# Fitting a minibinder to the helices, loop and strand of a Pontibacter cyclase

This site on a cyclase from Pontibacter poses a mixed chemical problem. A helical stretch rich in acidic residues lies beside a largely nonpolar loop and a strand with accessible backbone groups. A binder has to cover the greasy parts while compensating the polar groups for the water it displaces. Designs here are judged by their computed structures and interfaces, and nothing is measured.

Target sequence: MGYLLIRHEVNDFDHWKTAYNEHKGAREKAGLRDLYLLQNKYNHNEVVILFETENDHRAQDFIESEDLKKAMERAGVVGMPEIRMLEGESAHV

Starting minibinder, 90 residues: SEPELAQQLRDAAFELYQAQGKHGNKNGSSMYKQLKADPSKIDEVERELEEKIKNNPKAVRAKKRLFSLGKQNPELFLRVMRVPYMFIPQ

Here is the predicted structure of the unmutated complex.
Amino acid sequence: MGYLLIRHEVNDFDHWKTAYNEHKGAREKAGLRDLYLLQNKYNHNEVVILFETENDHRAQDFIESEDLKKAMERAGVVGMPEIRMLEGESAHV
Amino acid sequence: SEPELAQQLRDAAFELYQAQGKHGNKNGSSMYKQLKADPSKIDEVERELEEKIKNNPKAVRAKKRLFSLGKQNPELFLRVMRVPYMFIPQ
């Protein structure tokens, strides 16, 4: 099972969250399913998002896309995002 | 494989950015713009960046890794770097 982790800082979480919600269609087309949206407890403008991925190639295309670039700019992402493609299994027994 | 190299490039680029603190946006943007304009100048771009970070051992190590990986596939290097550097504030 494939996963995509994105971690970045934002100017304002509420603004970012609105833009994030508006961009859901693009993630769905890329085969990404939202699993967790997390904030750093001691800096709420640091956001960690985990997605499940249907296909590594489509996920790779998404993270390299002009559409994501523009979406992050509109959302107020600050600095370089940390982006990792992961694989694993459920920790549930 | 190309996806594995792309992830290694992203990791090295993030390490380089993080090690530079407040200079990361400016130096990263400058590096990307020069490479996009003329990919054949990758050695010149690396040397120019080295001069800016030479007193920062963590940044120098990350830069060496990034450019070592980037020279394996310069087209992929530019593609990977597009998102982080094109709209990071100057």
């Amino acid at each position: 099972m494939g996963y995509l982790l994105i971690r970045h800082e934002v100017n304002d979480f509420d603004h970012w969250k609105t833009a994030y919600n508006e961009h859901k269609g693009a993630r769905e087309k890329a085969g990404l399913r939202d699993l967790y949206l997390l904030q750093n407890k001691y800096n709420h403008n640091e956001v960690v998002i985990l997605f499940e991925t249907e296909n590594d190639h489509r996920a790779q295309d998404f993270i390299e896309s002009e559409d994501l670039k523009k979406a992050m700019e509109r959302a107020g992402v600050v600095g370089m995002p940390e982006i990792r493609m992961l694989e694993g299994e459920s920790a549930h027994v | 494989s190309e996806p594995e190299l792309a992830q290694q490039l992203r990791d090295a680029a993030f390490e380089l950015y993080q090690a530079q603190g407040k200079h990361g946006n400016k130096n990263g943007s400058s590096m990307y713009k020069q490479l996009k304009a003329d990919p054949s100048k990758i050695d010149e771009v690396e040397r120019e960046l080295e001069e800016k970070i030479k007193n920062n051992p963590k940044a120098v190590r990350a830069k060496k890794r990034l450019f070592s990986l980037g020279k394996q596939n310069p087209e992929l290097f530019l593609r990977v770097m597009r998102v982080p550097y094109m709209f990071i504030p100057q």

The binder presents two helices. On helix 1, Q7 hydrogen-bonds to the target strand, D11 forms a salt bridge with target R84, and F14 and Y17 lie against target M80. On helix 5, R79 and R82 pair with target E64 and E66, and the end of the helix meets target M80 as well. Each round alters the parent, the best design so far, and substitutions carry forward only when the variant becomes the new parent.

## Round 1: F87H

Binder F87, in the loop after helix 5, rests on target M72 and E73. With histidine there, the design ranks about the same, and the parent is kept. H87 only grazes target V77 and G79, so a flat ring may be enough even when the original contacts lapse.

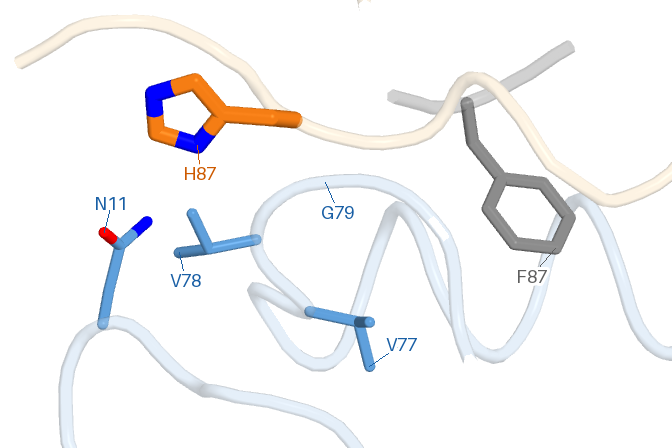
F87H near target V77, V78 and G79, with the old binder laid onto the new pose, the old side chain gray, the new one orange and target residues blue. Throughout, dashed lines are the polar contacts of just the one model drawn; the text counts only contacts that most of the models share.

## Round 2: P84Q

P84, in binder helix 5, leans on target M80. The glutamine variant is predicted to bind better and becomes the parent. Q84 keeps that contact and adds a hydrogen bond to the backbone of target P81, although two packing contacts are lost elsewhere. The new bond may account for the gain, as may relieving the helix of a proline.

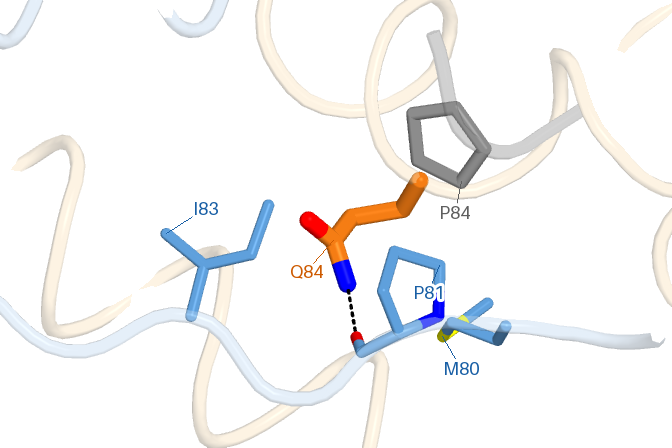
P84Q beside target M80, P81 and I83.

## Round 3: R10N

From binder helix 1, R10 hydrogen-bonds to target Q60 and to the backbone of target I83, against which it also packs. Asparagine makes predicted affinity decrease sharply. The variant cannot be placed reliably on the target, but a plausible reading is that asparagine is too short to span the gap.

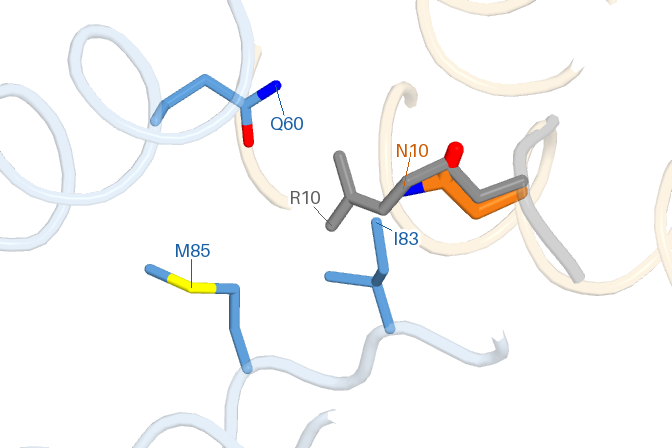
R10N with target Q60, I83 and M85.

## Round 4: R10K/F87M

Lysine replaces the same arginine, and methionine replaces binder F87, which in this parent touches target M72 and P81. The pair ranks far worse, and its binding geometry is uncertain. Keeping a positive charge at one position and a hydrophobe at the other does not suffice. Both substitutions trade a flat group for a flexible chain, and either could be responsible.

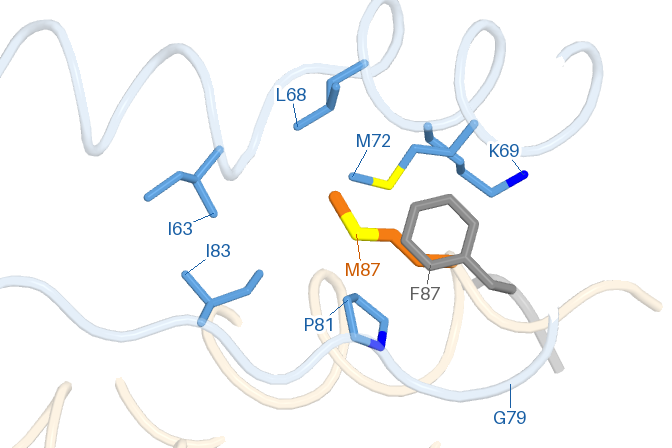
F87M among target residues including K69, M72, G79 and P81.

## Round 5: Q7E/Q84Y

Binder Q7 lies along target R84 and M85 and bonds to the latter's backbone, while binder Q84 touches target M80 and bonds to the backbone of target P81. The predicted effect of replacing both is strongly negative. No trustworthy pose emerges. Two backbone hydrogen bonds are at risk, and this round cannot apportion the damage.

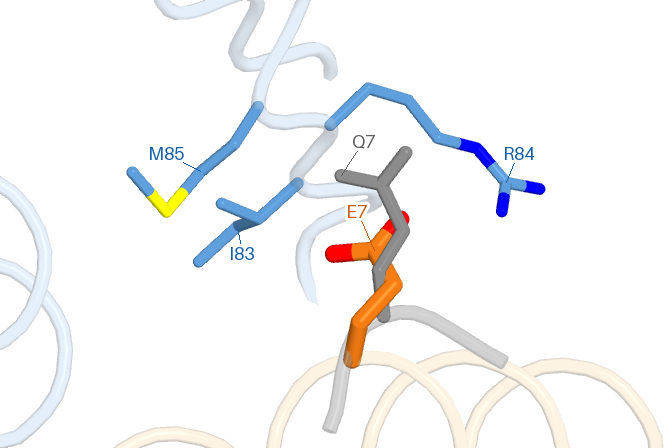
Q7E beside target I83, R84 and M85.

## Round 6: A13W

A13, on binder helix 1, only just reaches target M80. Tryptophan is predicted to be harmful. It does pack against the methionine, but binder Y85 loses its own contact there, suggesting that the indole displaces a neighbor on an already occupied surface.

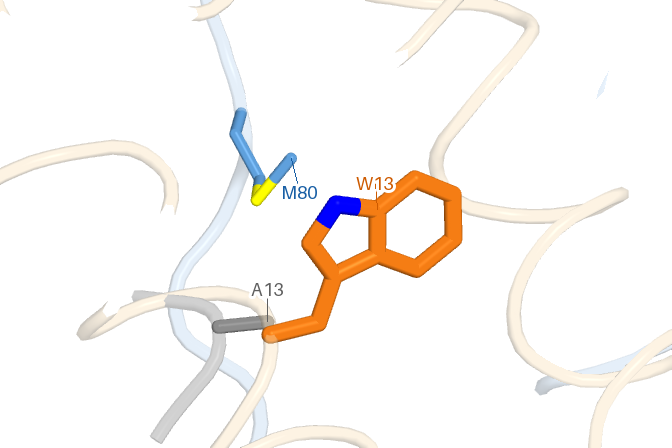
A13W next to target M80.

## Round 7: Q7E

Glutamate now comes alone, replacing the binder amide that bonds to the backbone of target M85. The design ranks worse, and the model offers no dependable placement. Glutamine can donate a hydrogen bond to a backbone carbonyl, whereas a carboxylate cannot, and that probably outweighs any attraction to target R84. The larger drop in round 5 suggests that Q84Y carries an additional cost.

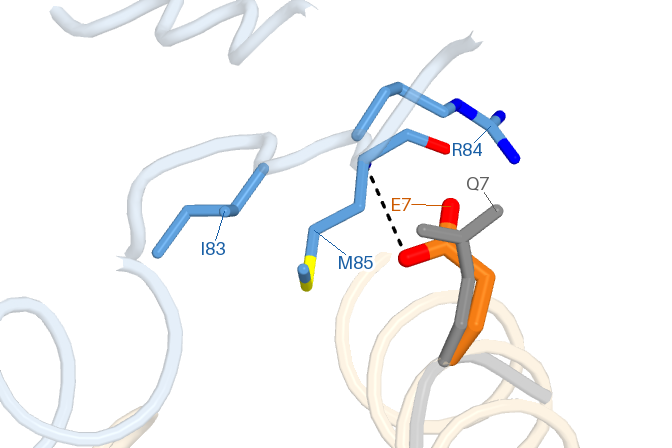
Q7E with the target strand residues I83, R84 and M85.

## Round 8: F87Y

Tyrosine adds a hydroxyl to the binder ring that sits on target M72 and P81. The substitution is predicted to be harmless but brings no gain, so phenylalanine stays. Y87 lies against target G79 instead, and other contacts come and go across the interface. As with histidine, a different ring seems able to find an alternative seat.

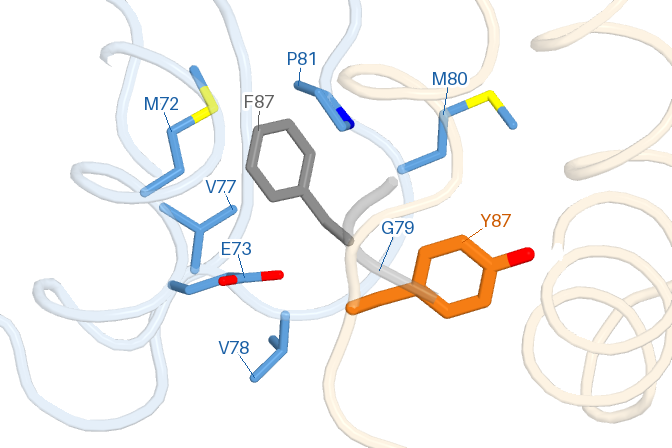
F87Y with target M72, E73 and the loop from V77 to P81.

## Round 9: R10Y

Tyrosine takes the place of binder R10, which links target Q60 and I83. Predicted affinity increases, and this becomes the parent. Y10 packs against target I83 without either of arginine's hydrogen bonds. Meanwhile binder Q7 gains a bond to the backbone of target I83, and binder F87 picks up target E73 and V78. Given the asparagine and lysine variants, reach and a broad, flat surface may matter more here than charge.

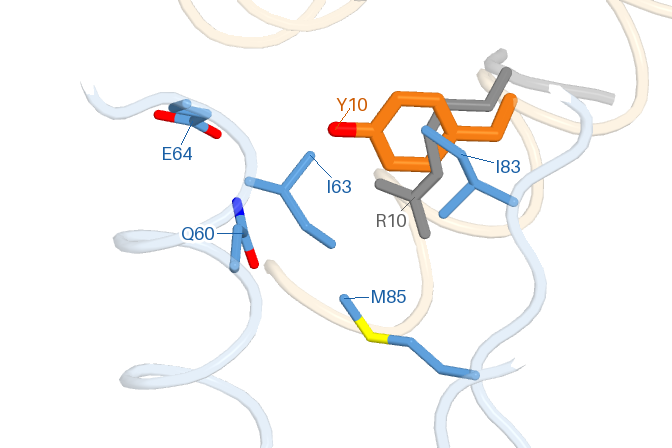
R10Y amid target Q60, I63, E64, I83 and M85.

## Round 10: L76F/Y85F

In binder helix 5, L76 skims target E64 and Y85 rests on target M80. With phenylalanine at both, the design is predicted to bind worse. F85 still meets the methionine, while F76 finds no lasting partner. Despite some new contacts, binder V83 leaves target E64 and binder I88 leaves target G79. The helix may have shifted, through either the added bulk or the missing hydroxyl.

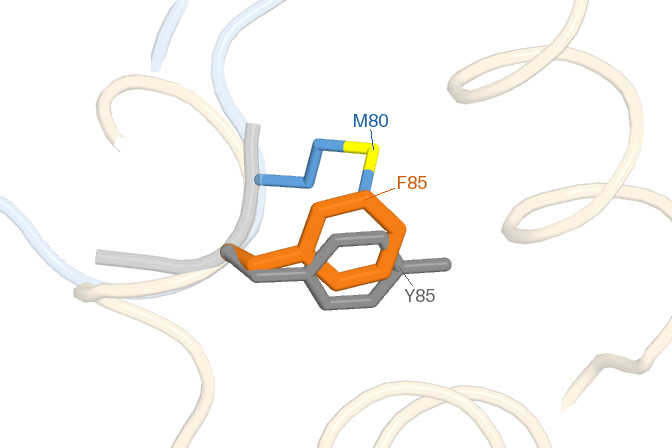
Y85F beside target M80.

## Round 11: F87I

Binder F87 now spans target M72, E73, V77 and V78. Isoleucine ranks far worse. It keeps the two valines but no longer reaches the target helix. Since histidine and tyrosine are tolerated in earlier parents, the likely problem is shape: a short, branched hydrophobe is a poor substitute for a flat ring.

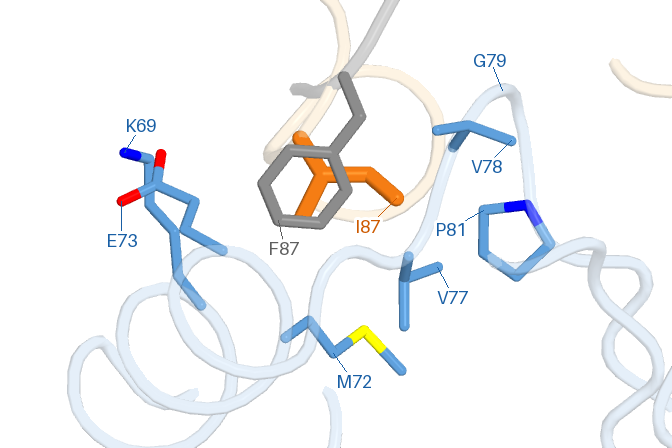
F87I among target residues including M72, E73, V77 and V78.

## Round 12: A6L/V83K

A6 on binder helix 1 lightly brushes target Q60, and V83 on binder helix 5 sits against target I63 and E64. Predicted affinity decreases steeply with the two larger side chains, and the complex has no reliable pose. Lysine might seem a natural partner for the glutamate, but it could also bury a charge against the isoleucine. Crowding by the new leucine is equally possible.

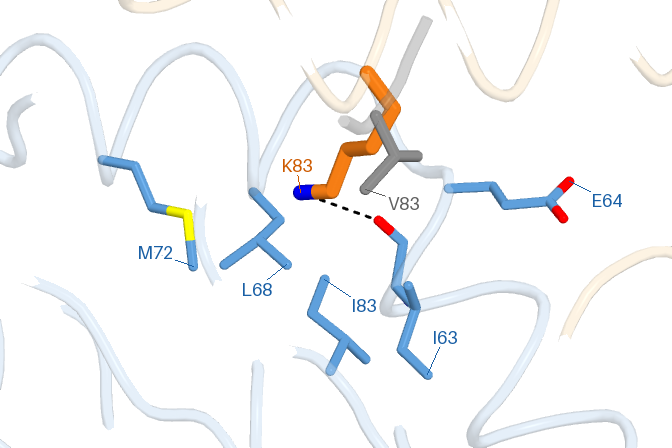
V83K with target I63, E64, L68, M72 and I83.

## Round 13: M86Q

M86, at the end of binder helix 5, lies against target K69. The predicted effect of glutamine is positive, and it joins the parent. Q86 holds the same contact, while binder Q84 adds packing with target P81 and binder F87 with target K69. Binder R82 also approaches that lysine despite their like charges. An amide may suit this charged rim better than a thioether does.

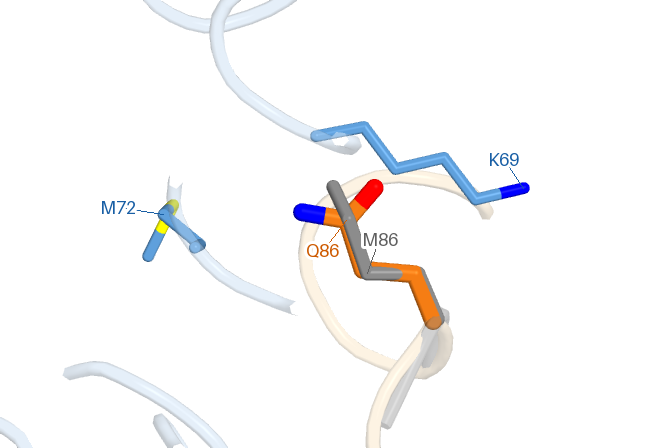
M86Q near target K69 and M72.

## Round 14: D11Y/I88Y

Binder D11 forms the salt bridge with target R84, and I88, in the binder's tail, covers target G79 and M80. Two tyrosines are predicted to be very harmful. Y11 touches the arginine without pairing with its charge, and Y88 hardly reaches the target loop. Binder Q7 and Q84 each lose a bond to the target backbone too. Either the lost ion pair or the poorer loop packing could explain the drop.

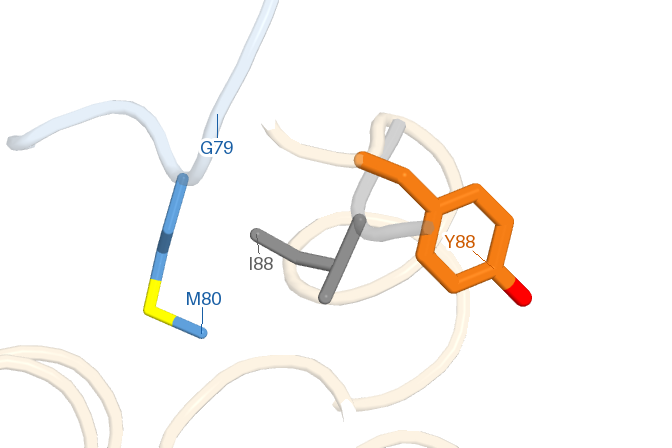
I88Y beside target G79 and M80.

## Round 15: E2N/L76N

E2, near the binder's N terminus, makes glancing contact with target H57, as binder L76 does with target Q60 and E64. The double asparagine variant ranks better and is adopted as the parent.

Neither new residue engages the target firmly. Instead, binder S1 hydrogen-bonds to target E64, and binder A6 and Y10 engage target Q60, by packing and a hydrogen bond respectively. Binder Q84 lets go of target P81, and binder Q86 of target K69. Removing a negative charge near an acidic surface may let helix 1 settle, but the direct contacts do not explain the gain, and neither substitution is tested alone.

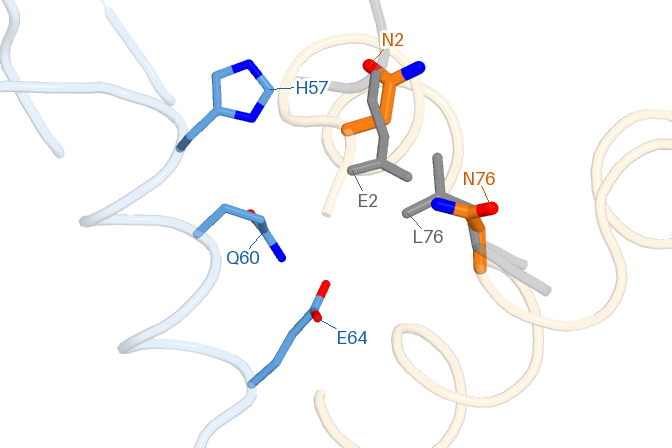
E2N/L76N with target H57, Q60 and E64.

## Round 16: I88Q

Glutamine replaces binder I88, which lies over target G79 and M80. The variant is predicted to bind much worse. Q88 makes no persistent contact, and helix 1 rearranges its bonds around target Q60 and E64. The polar amide probably prefers water to this nonpolar patch, leaving the tail less well anchored.

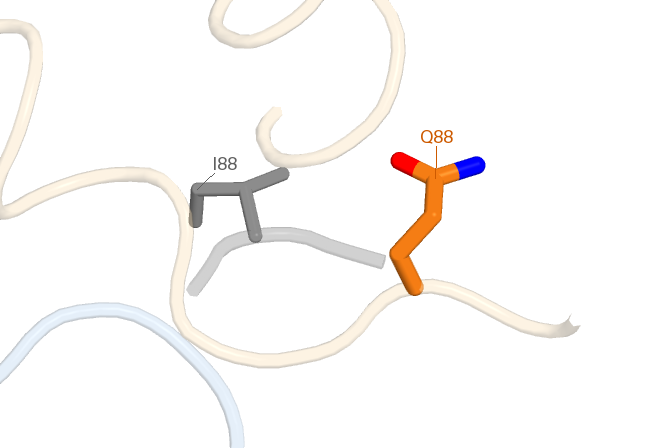
I88Q, with the old binder laid onto the new pose and no target residue near enough to draw.

## Round 17: P3Y/Q84M

P3 begins binder helix 1 against target D56, H57 and Q60, while binder Q84 touches target M80. Together, the substitutions have a large negative predicted effect. Y3 hydrogen-bonds to target H57 but leaves target D56, and M84 spreads over target M80, P81 and I83. Binder S1 loses its bond to target E64, and binder A6 and Y10 stop packing against target Q60. The bulky tyrosine may lever helix 1 away, though the methionine cannot be excluded as a cause.

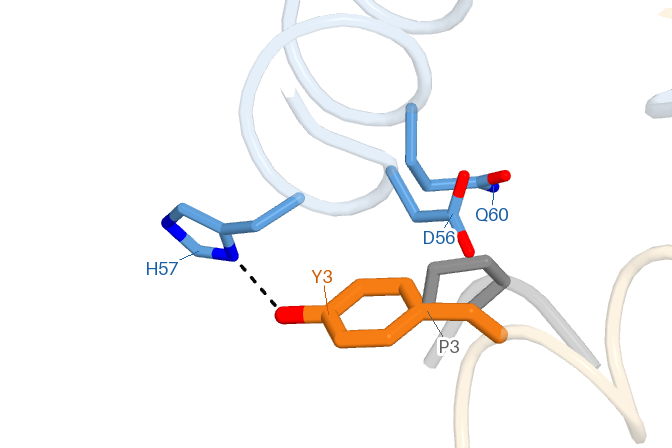
P3Y beside target D56, H57 and Q60.

## The resulting design: E2N/R10Y/L76N/P84Q/M86Q

The best design is the parent from round 15. It ranks far better than the start, and its interface is modelled with confidence.

Final sequence: SNPELAQQLYDAAFELYQAQGKHGNKNGSSMYKQLKADPSKIDEVERELEEKIKNNPKAVRAKKRLFSLGKQNPENFLRVMRVQYQFIPQ

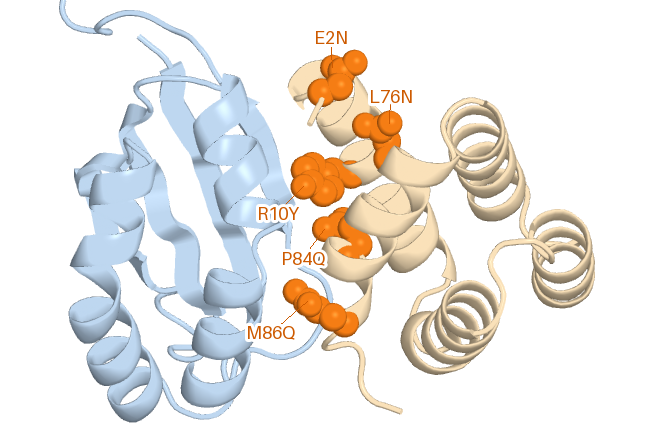
The whole final complex, with the target pale blue, the binder pale orange and the side chains that differ from the start as orange spheres.

## What this target wants from a binder

Along the target strand, the predictions favor a hydrogen-bond donor at binder position 7, where glutamine engages the backbone of target I83 and M85. Position 10 does best with a large, flat side chain, with tyrosine ahead of arginine. Glutamate at 7 and a short amide at 10 are disfavored.

Around target M80, the modelled interface gathers binder F14, Y17, Q84, Y85 and I88. The predictions prefer glutamine to proline at 84, isoleucine to glutamine at 88, and an aromatic ring to isoleucine at neighboring 87. They argue against adding tryptophan at 13, even though it makes a contact of its own.

At the charged margins, the best model retains salt bridges from binder D11, R79 and R82 to target R84, E64 and E66, though none is tested in isolation. Neutral amides are favored at binder position 86 and, as a pair, at 2 and 76. Compact residues at 3, 6 and 83 look safest, on the evidence of double substitutions only. Throughout, the predictions favor side chains that fit with their neighbors, since a new local contact can come at the expense of the rest of the interface.